Antibody edits against a bacterial nucleoside 2-deoxyribosyltransferase

The antibody Fv studied here covers a mostly helical surface of a bacterial nucleoside 2-deoxyribosyltransferase. The patch joins a helix near the start of the target's chain, a helical stretch near its end and a little loop surface, mixing hydrophobic side chains with polar and charged ones.

Target sequence: MKRIYISGPMTGLPGLNYGAFHLTAHQLRALGYEVVNPAEKQSESEDLSWEEYLREDLQQMLTCDTIALLPGWQASKGAHLELHVAHRVGMQIVDVEQLHRQEIAQEVDHAQT

Starting design: VH: QVQLQESGPGLVKPSETLSLTCTVSGFSLKKSFIHWVRQAPGKGLEWLGVIFYTGIALYNTPFTSRLTISVDTSKNQFSLKLSSVTAADTAVYYCARFYKLSIDHWGQGTLVTVSS VL: EIVLTQSPDFQSVTPKEKVTITCRASQSVSVLFHWYQQKPDQSPKLLIKHISILDSGIPSRFSGSGSGTDFTLTINSLEAEDAATYYCQQLGTDTVTFGQGTKLEIK

Binder residues are marked heavy or light, and all others belong to the target. Numbering runs sequentially along each chain and follows no antibody scheme. Structures and outcomes alike are computed rather than measured, with each effect drawn from a comparison of predicted interfaces.

At the start, the heavy chain covers target G19, L23, H26 and Q27 and reaches across to H100 and E107. The light chain meets target A20, P71, E97, H100, R101 and I104. Each round edits the best design so far, called the parent, and is judged against it.

1. What does heavy F33A do in CDR-H1? Result: the edit is predicted to be very helpful. The phenylalanine lies against target L23, H26 and Q27, whereas alanine only grazes H26. Since less contact gives a better design, the ring probably crowds this helix and keeps the surrounding loops from settling. The variant becomes the parent.

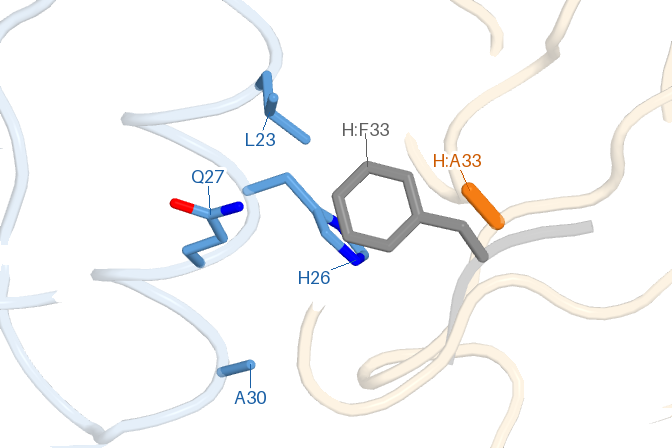
Heavy F33A beside target L23, H26, Q27 and A30, with the old side chain gray, the new one orange and target residues blue. In every panel, a dashed line is a polar contact in that particular model; some don't hold up in repeat predictions, and the text doesn't count them.

2. How does heavy L101I + light L32R fare? Result: the pair is predicted to be very harmful, and the parent stays. In CDR-H3, heavy L101 touches target Q27, H100, E103 and I104, but isoleucine keeps only I104. In CDR-L1, arginine replaces leucine's packing on target H100 with a hydrogen bond and adds a salt bridge to E97. Heavy F98 and heavy K100 also pick up target Q27 and L31, respectively. The lost packing may outweigh these gains, though neither edit can be blamed alone.

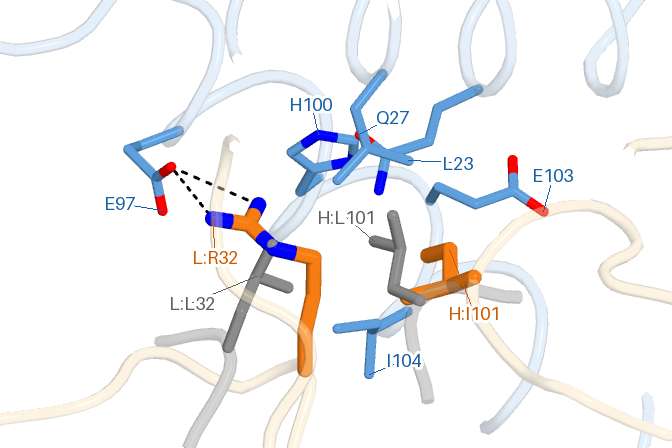
Heavy L101I + light L32R with target L23, Q27, E97, H100, E103 and I104.

3. What follows from light S30K + light H50V? Result: a very harmful effect is predicted, so both are dropped. In the parent, light S30 brushes target E97, and light H50 in CDR-L2 rests on target I104. The variant cannot be placed reliably on the target, leaving no new contacts to explain the loss.

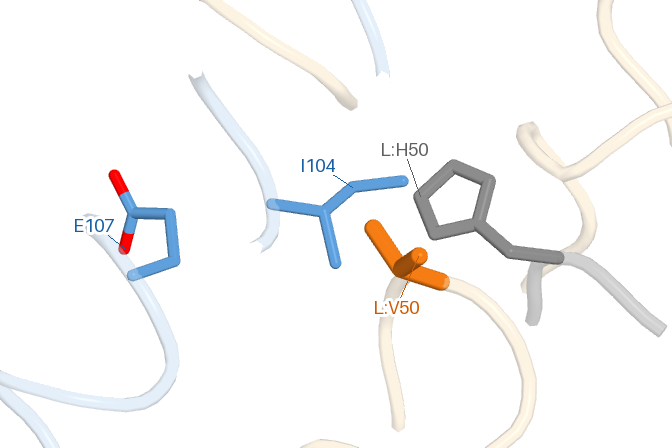
Light H50V near target I104 and E107.

4. Does light T93R in CDR-L3 change anything? Result: it is predicted to be harmless, with no gain, and is not kept. Threonine sits against target A20, while arginine only skims L16, N17 and A20. The long, charged side chain presumably has room to stay exposed to solvent.

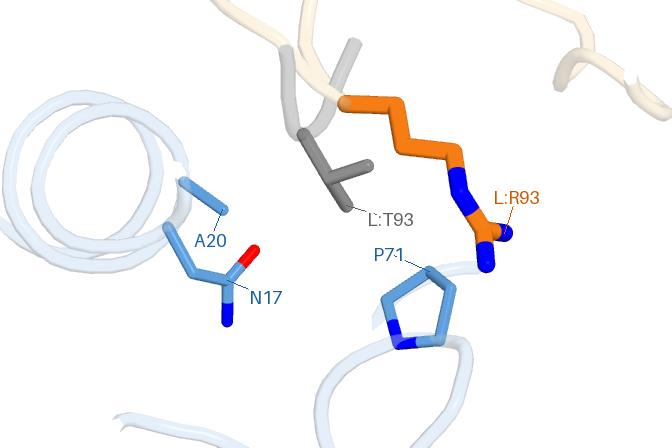
Light T93R with target N17, A20 and P71.

5. What about heavy K31L in CDR-H1? Result: this edit is predicted to be harmful, and lysine remains. Lysine packs against target A30, but leucine makes only glancing contact with H26, R29 and A30. Heavy A33 and heavy F98 gain packing on target H26 and Q27, respectively, without making up the difference. A flexible chain with a charged tip may suit this spot better than a branched hydrophobic one.

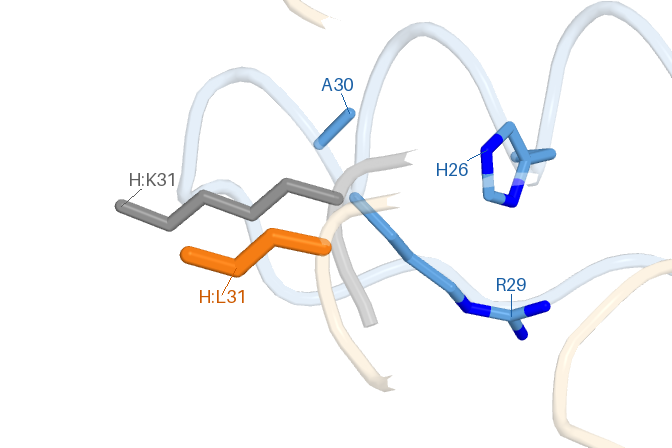
Heavy K31L beside target H26, R29 and A30.

6. How does light T93V compare with the parent? Result: the swap is predicted to be neutral and is left behind. Valine has threonine's shape without its hydroxyl, and its contact with target A20 is fainter. Neither the hydroxyl nor snug packing seems essential here.

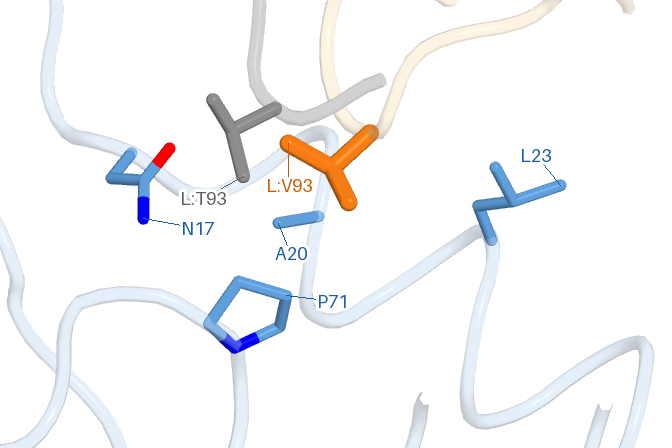
Light T93V with target N17, A20, L23 and P71.

7. What happens with heavy A33H + light H50F? Result: together they are predicted to be harmful, and neither is kept. Where alanine scarcely reaches target H26, histidine packs against it and hydrogen-bonds to its backbone. Light F50 preserves the contact with target I104, while light T93 loses its packing on A20. Renewed crowding at heavy 33 would agree with round 1, although the paired edits leave the cause open.

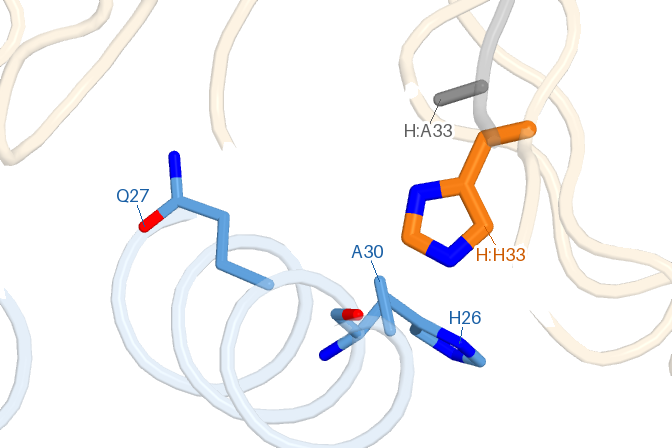
Heavy A33H beside target H26, Q27 and A30.

8. What does light T93N bring? Result: it is predicted to be harmless but no better, so threonine stays. Asparagine retains packing on target A20, adds P71 and forms a backbone-to-backbone hydrogen bond with A20. Extra contacts do not necessarily improve a design.

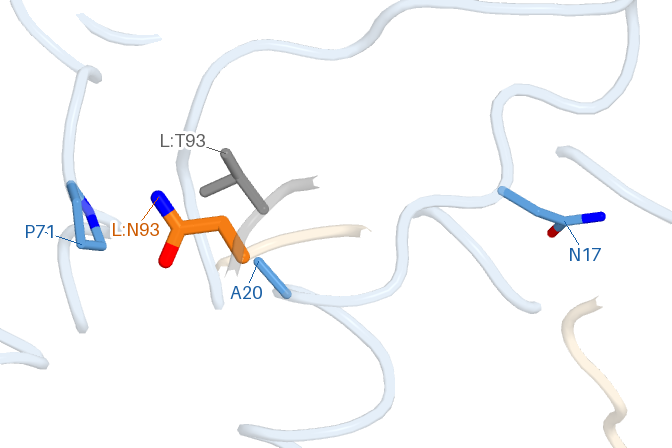
Light T93N near target N17, A20 and P71.

9. How does CDR-L2 respond to light H50W + light I53L? Result: the predicted effect is neutral, and the parent stands. Tryptophan covers target I104 as histidine does and extends to E107. At light 53, faint contact with target I104 and V108 narrows to V108. There appears to be space for a larger ring at light 50, with no evident reward.

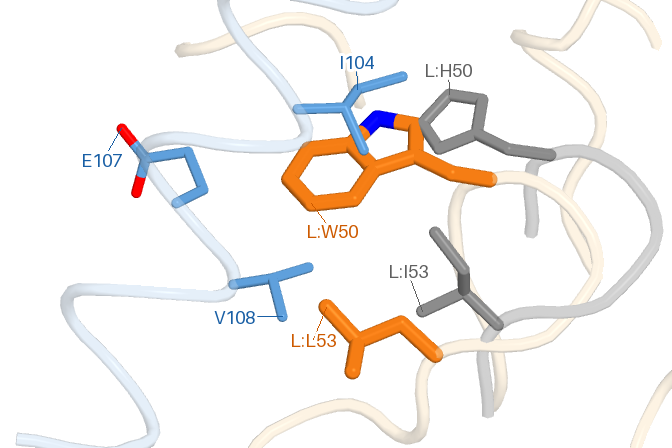
Light H50W + light I53L with target I104, E107 and V108.

10. What comes of heavy F52L + heavy L101F? Result: the combination is predicted to be helpful and becomes the parent. In CDR-H2, leucine keeps target L23 and H26 but gives up H22. In CDR-H3, phenylalanine holds target Q27, H100 and E103 and trades I104 for L31. New packing also joins heavy V50 to target L23, heavy F98 to Q27 and light S30 to E97. The ring may fill the space between the helices better while the smaller leucine lets its neighbors approach, but the credit cannot be divided.

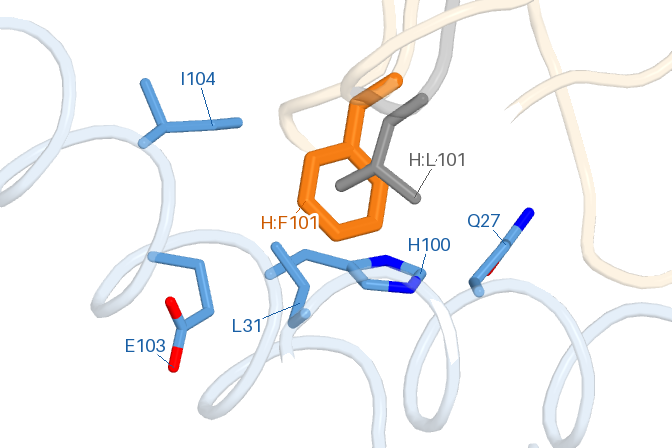
Heavy L101F among target Q27, L31, H100, E103 and I104.

11. Does heavy Y59I in CDR-H2 matter? Result: it is predicted to be harmless, without benefit, and is not adopted. Neither side chain makes lasting contact with the target, which probably explains the indifference. Next door, heavy L58 loses its packing on target G19 at no apparent cost.

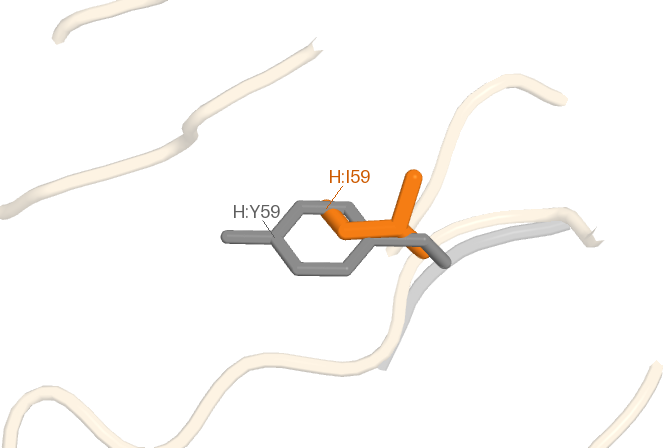
Heavy Y59I, with no target residue close enough to draw.

12. What is the effect of heavy Y53D + heavy F101D? Result: these edits are predicted to be very harmful and are discarded. At heavy 53 in CDR-H2, aspartate keeps tyrosine's packing on target H26 and adds a hydrogen bond. At heavy 101, it loses the ring's hold on target Q27, L31, H100 and E103. Other heavy residues gain packing on target H22 and H26, but heavy S32 loses its backbone hydrogen bond to H26, heavy V50 leaves L23 and heavy K100 leaves E107. A short, negative side chain at heavy 101 probably suits neither hydrophobic target L31 nor acidic E103, though the other edit may contribute.

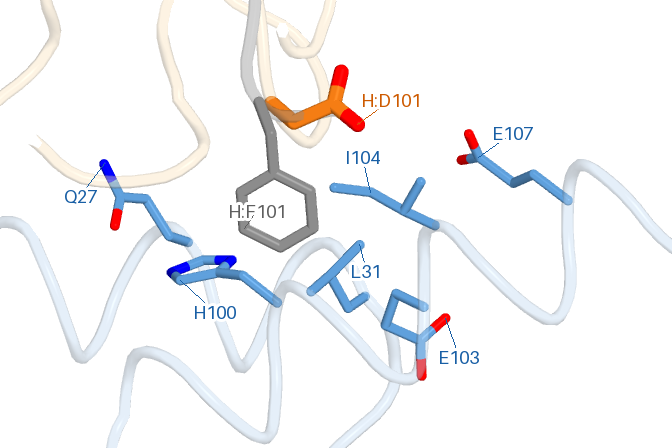
Heavy F101D with target Q27, L31, H100, E103, I104 and E107.

13. Where does light T93L leave the design? Result: a neutral effect is predicted, and the parent is unchanged. Leucine lies against target A20 and P71, as threonine does in this parent, while light D94 slips off A20. Light 93 appears to accept quite different chemistries.

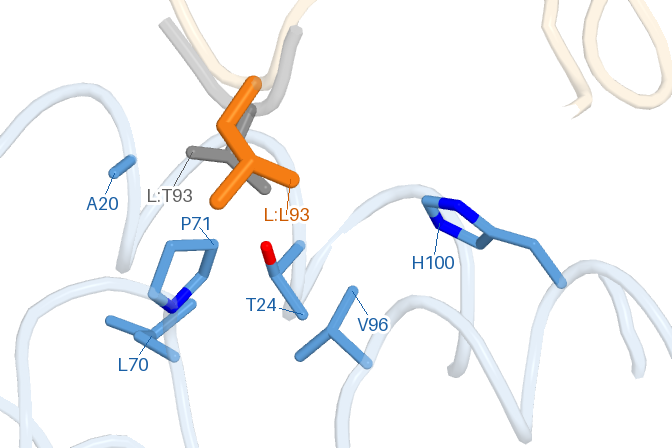
Light T93L with target A20, T24, L70, P71, V96 and H100.

14. What does heavy L58V do in CDR-H2? Result: it is predicted to be helpful and is carried forward. Both side chains pack against target G19 and L23, so the contacts alone do not explain the gain. Perhaps the shorter valine fits against the helix with less strain.

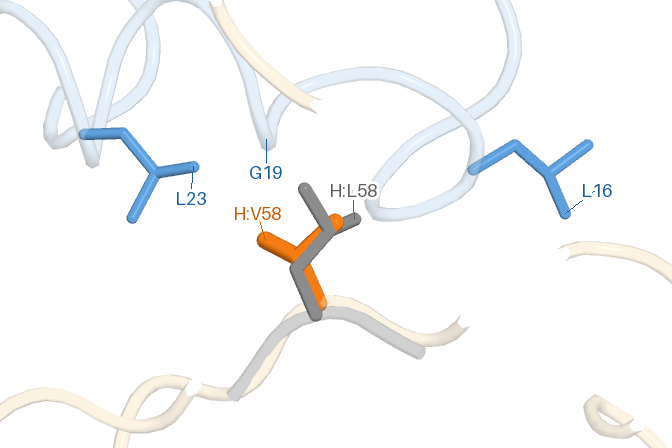
Heavy L58V beside target L16, G19 and L23.

15. How does light I53L fare alone? Result: it is predicted to be harmless, with no advantage, and is set aside. Isoleucine grazes target I104 and V108, whereas leucine settles more firmly on V108. That extra hydrophobic packing seems to count for little.

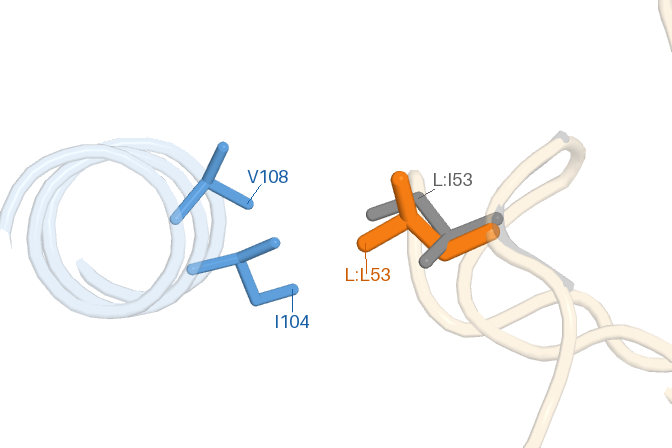
Light I53L near target I104 and V108.

16. What about heavy K30S in CDR-H1? Result: the edit is predicted to be neutral, so lysine is retained. Either residue only brushes target H26 and A30, suggesting that length and charge matter little at this position.

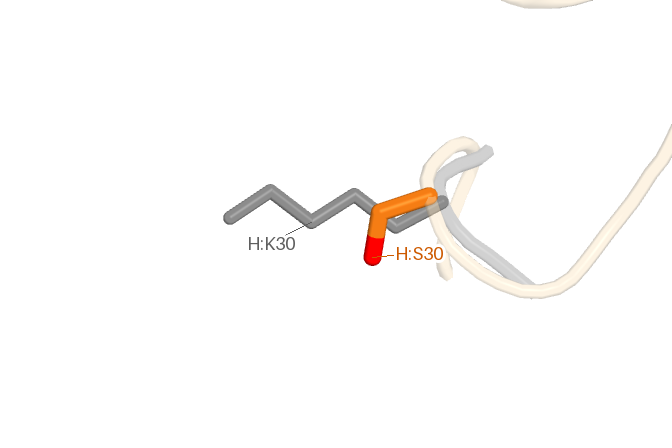
Heavy K30S, drawn without any target residue.

17. What happens with light L32T + light H50Q? Result: the pair is predicted to be very harmful, and the parent stays. The original leucine and histidine rest on target H100 and I104, respectively, but the variant has no dependable modelled placement. As in round 3, light 50 loses its ring, which is suggestive, although each case includes another edit.

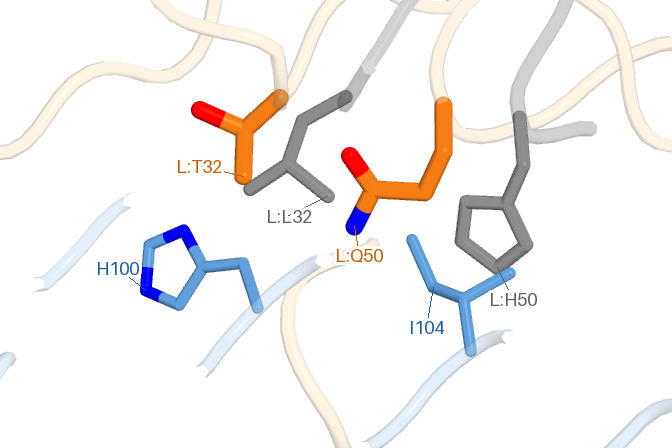
Light L32T + light H50Q with target H100 and I104.

The best design overall is the parent from round 14, carrying heavy F33A + heavy F52L + heavy L58V + heavy L101F with an unchanged light chain. It ranks far above the start, and its interface is predicted with confidence.

Final design: VH: QVQLQESGPGLVKPSETLSLTCTVSGFSLKKSAIHWVRQAPGKGLEWLGVILYTGIAVYNTPFTSRLTISVDTSKNQFSLKLSSVTAADTAVYYCARFYKFSIDHWGQGTLVTVSS VL: EIVLTQSPDFQSVTPKEKVTITCRASQSVSVLFHWYQQKPDQSPKLLIKHISILDSGIPSRFSGSGSGTDFTLTINSLEAEDAATYYCQQLGTDTVTFGQGTKLEIK

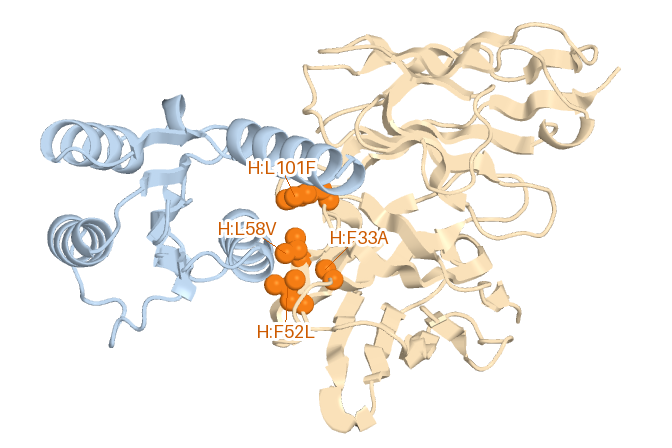
The whole final complex, with the target pale blue, the binder pale orange and side chains that differ from the start as orange spheres.

Along the target helix bearing G19, L23 and H26, the predictions favor compact nonpolar side chains: alanine at heavy 33 above all, and valine at heavy 58. Leucine at heavy 52 is favored in combination with phenylalanine at heavy 101, whose ring spans from target Q27 and L31 to H100 and E103. Lysine is preferred to leucine at heavy 31. Heavy S32 and heavy Y53 on target H26, heavy F98 on Q27 and a salt bridge from heavy K100 to E107 support the modelled interface, though none is tested alone.

On the light chain, the predictions favor keeping leucine at light 32 against target H100 and a ring at light 50 against I104, both inferred from paired edits. Light 53, light 93, heavy 30 and heavy 59 tolerate the substitutions tried. The predictions argue against bulk at heavy 33, and against combinations that give up broad packing at heavy 101, even when they add hydrogen bonds or a salt bridge elsewhere.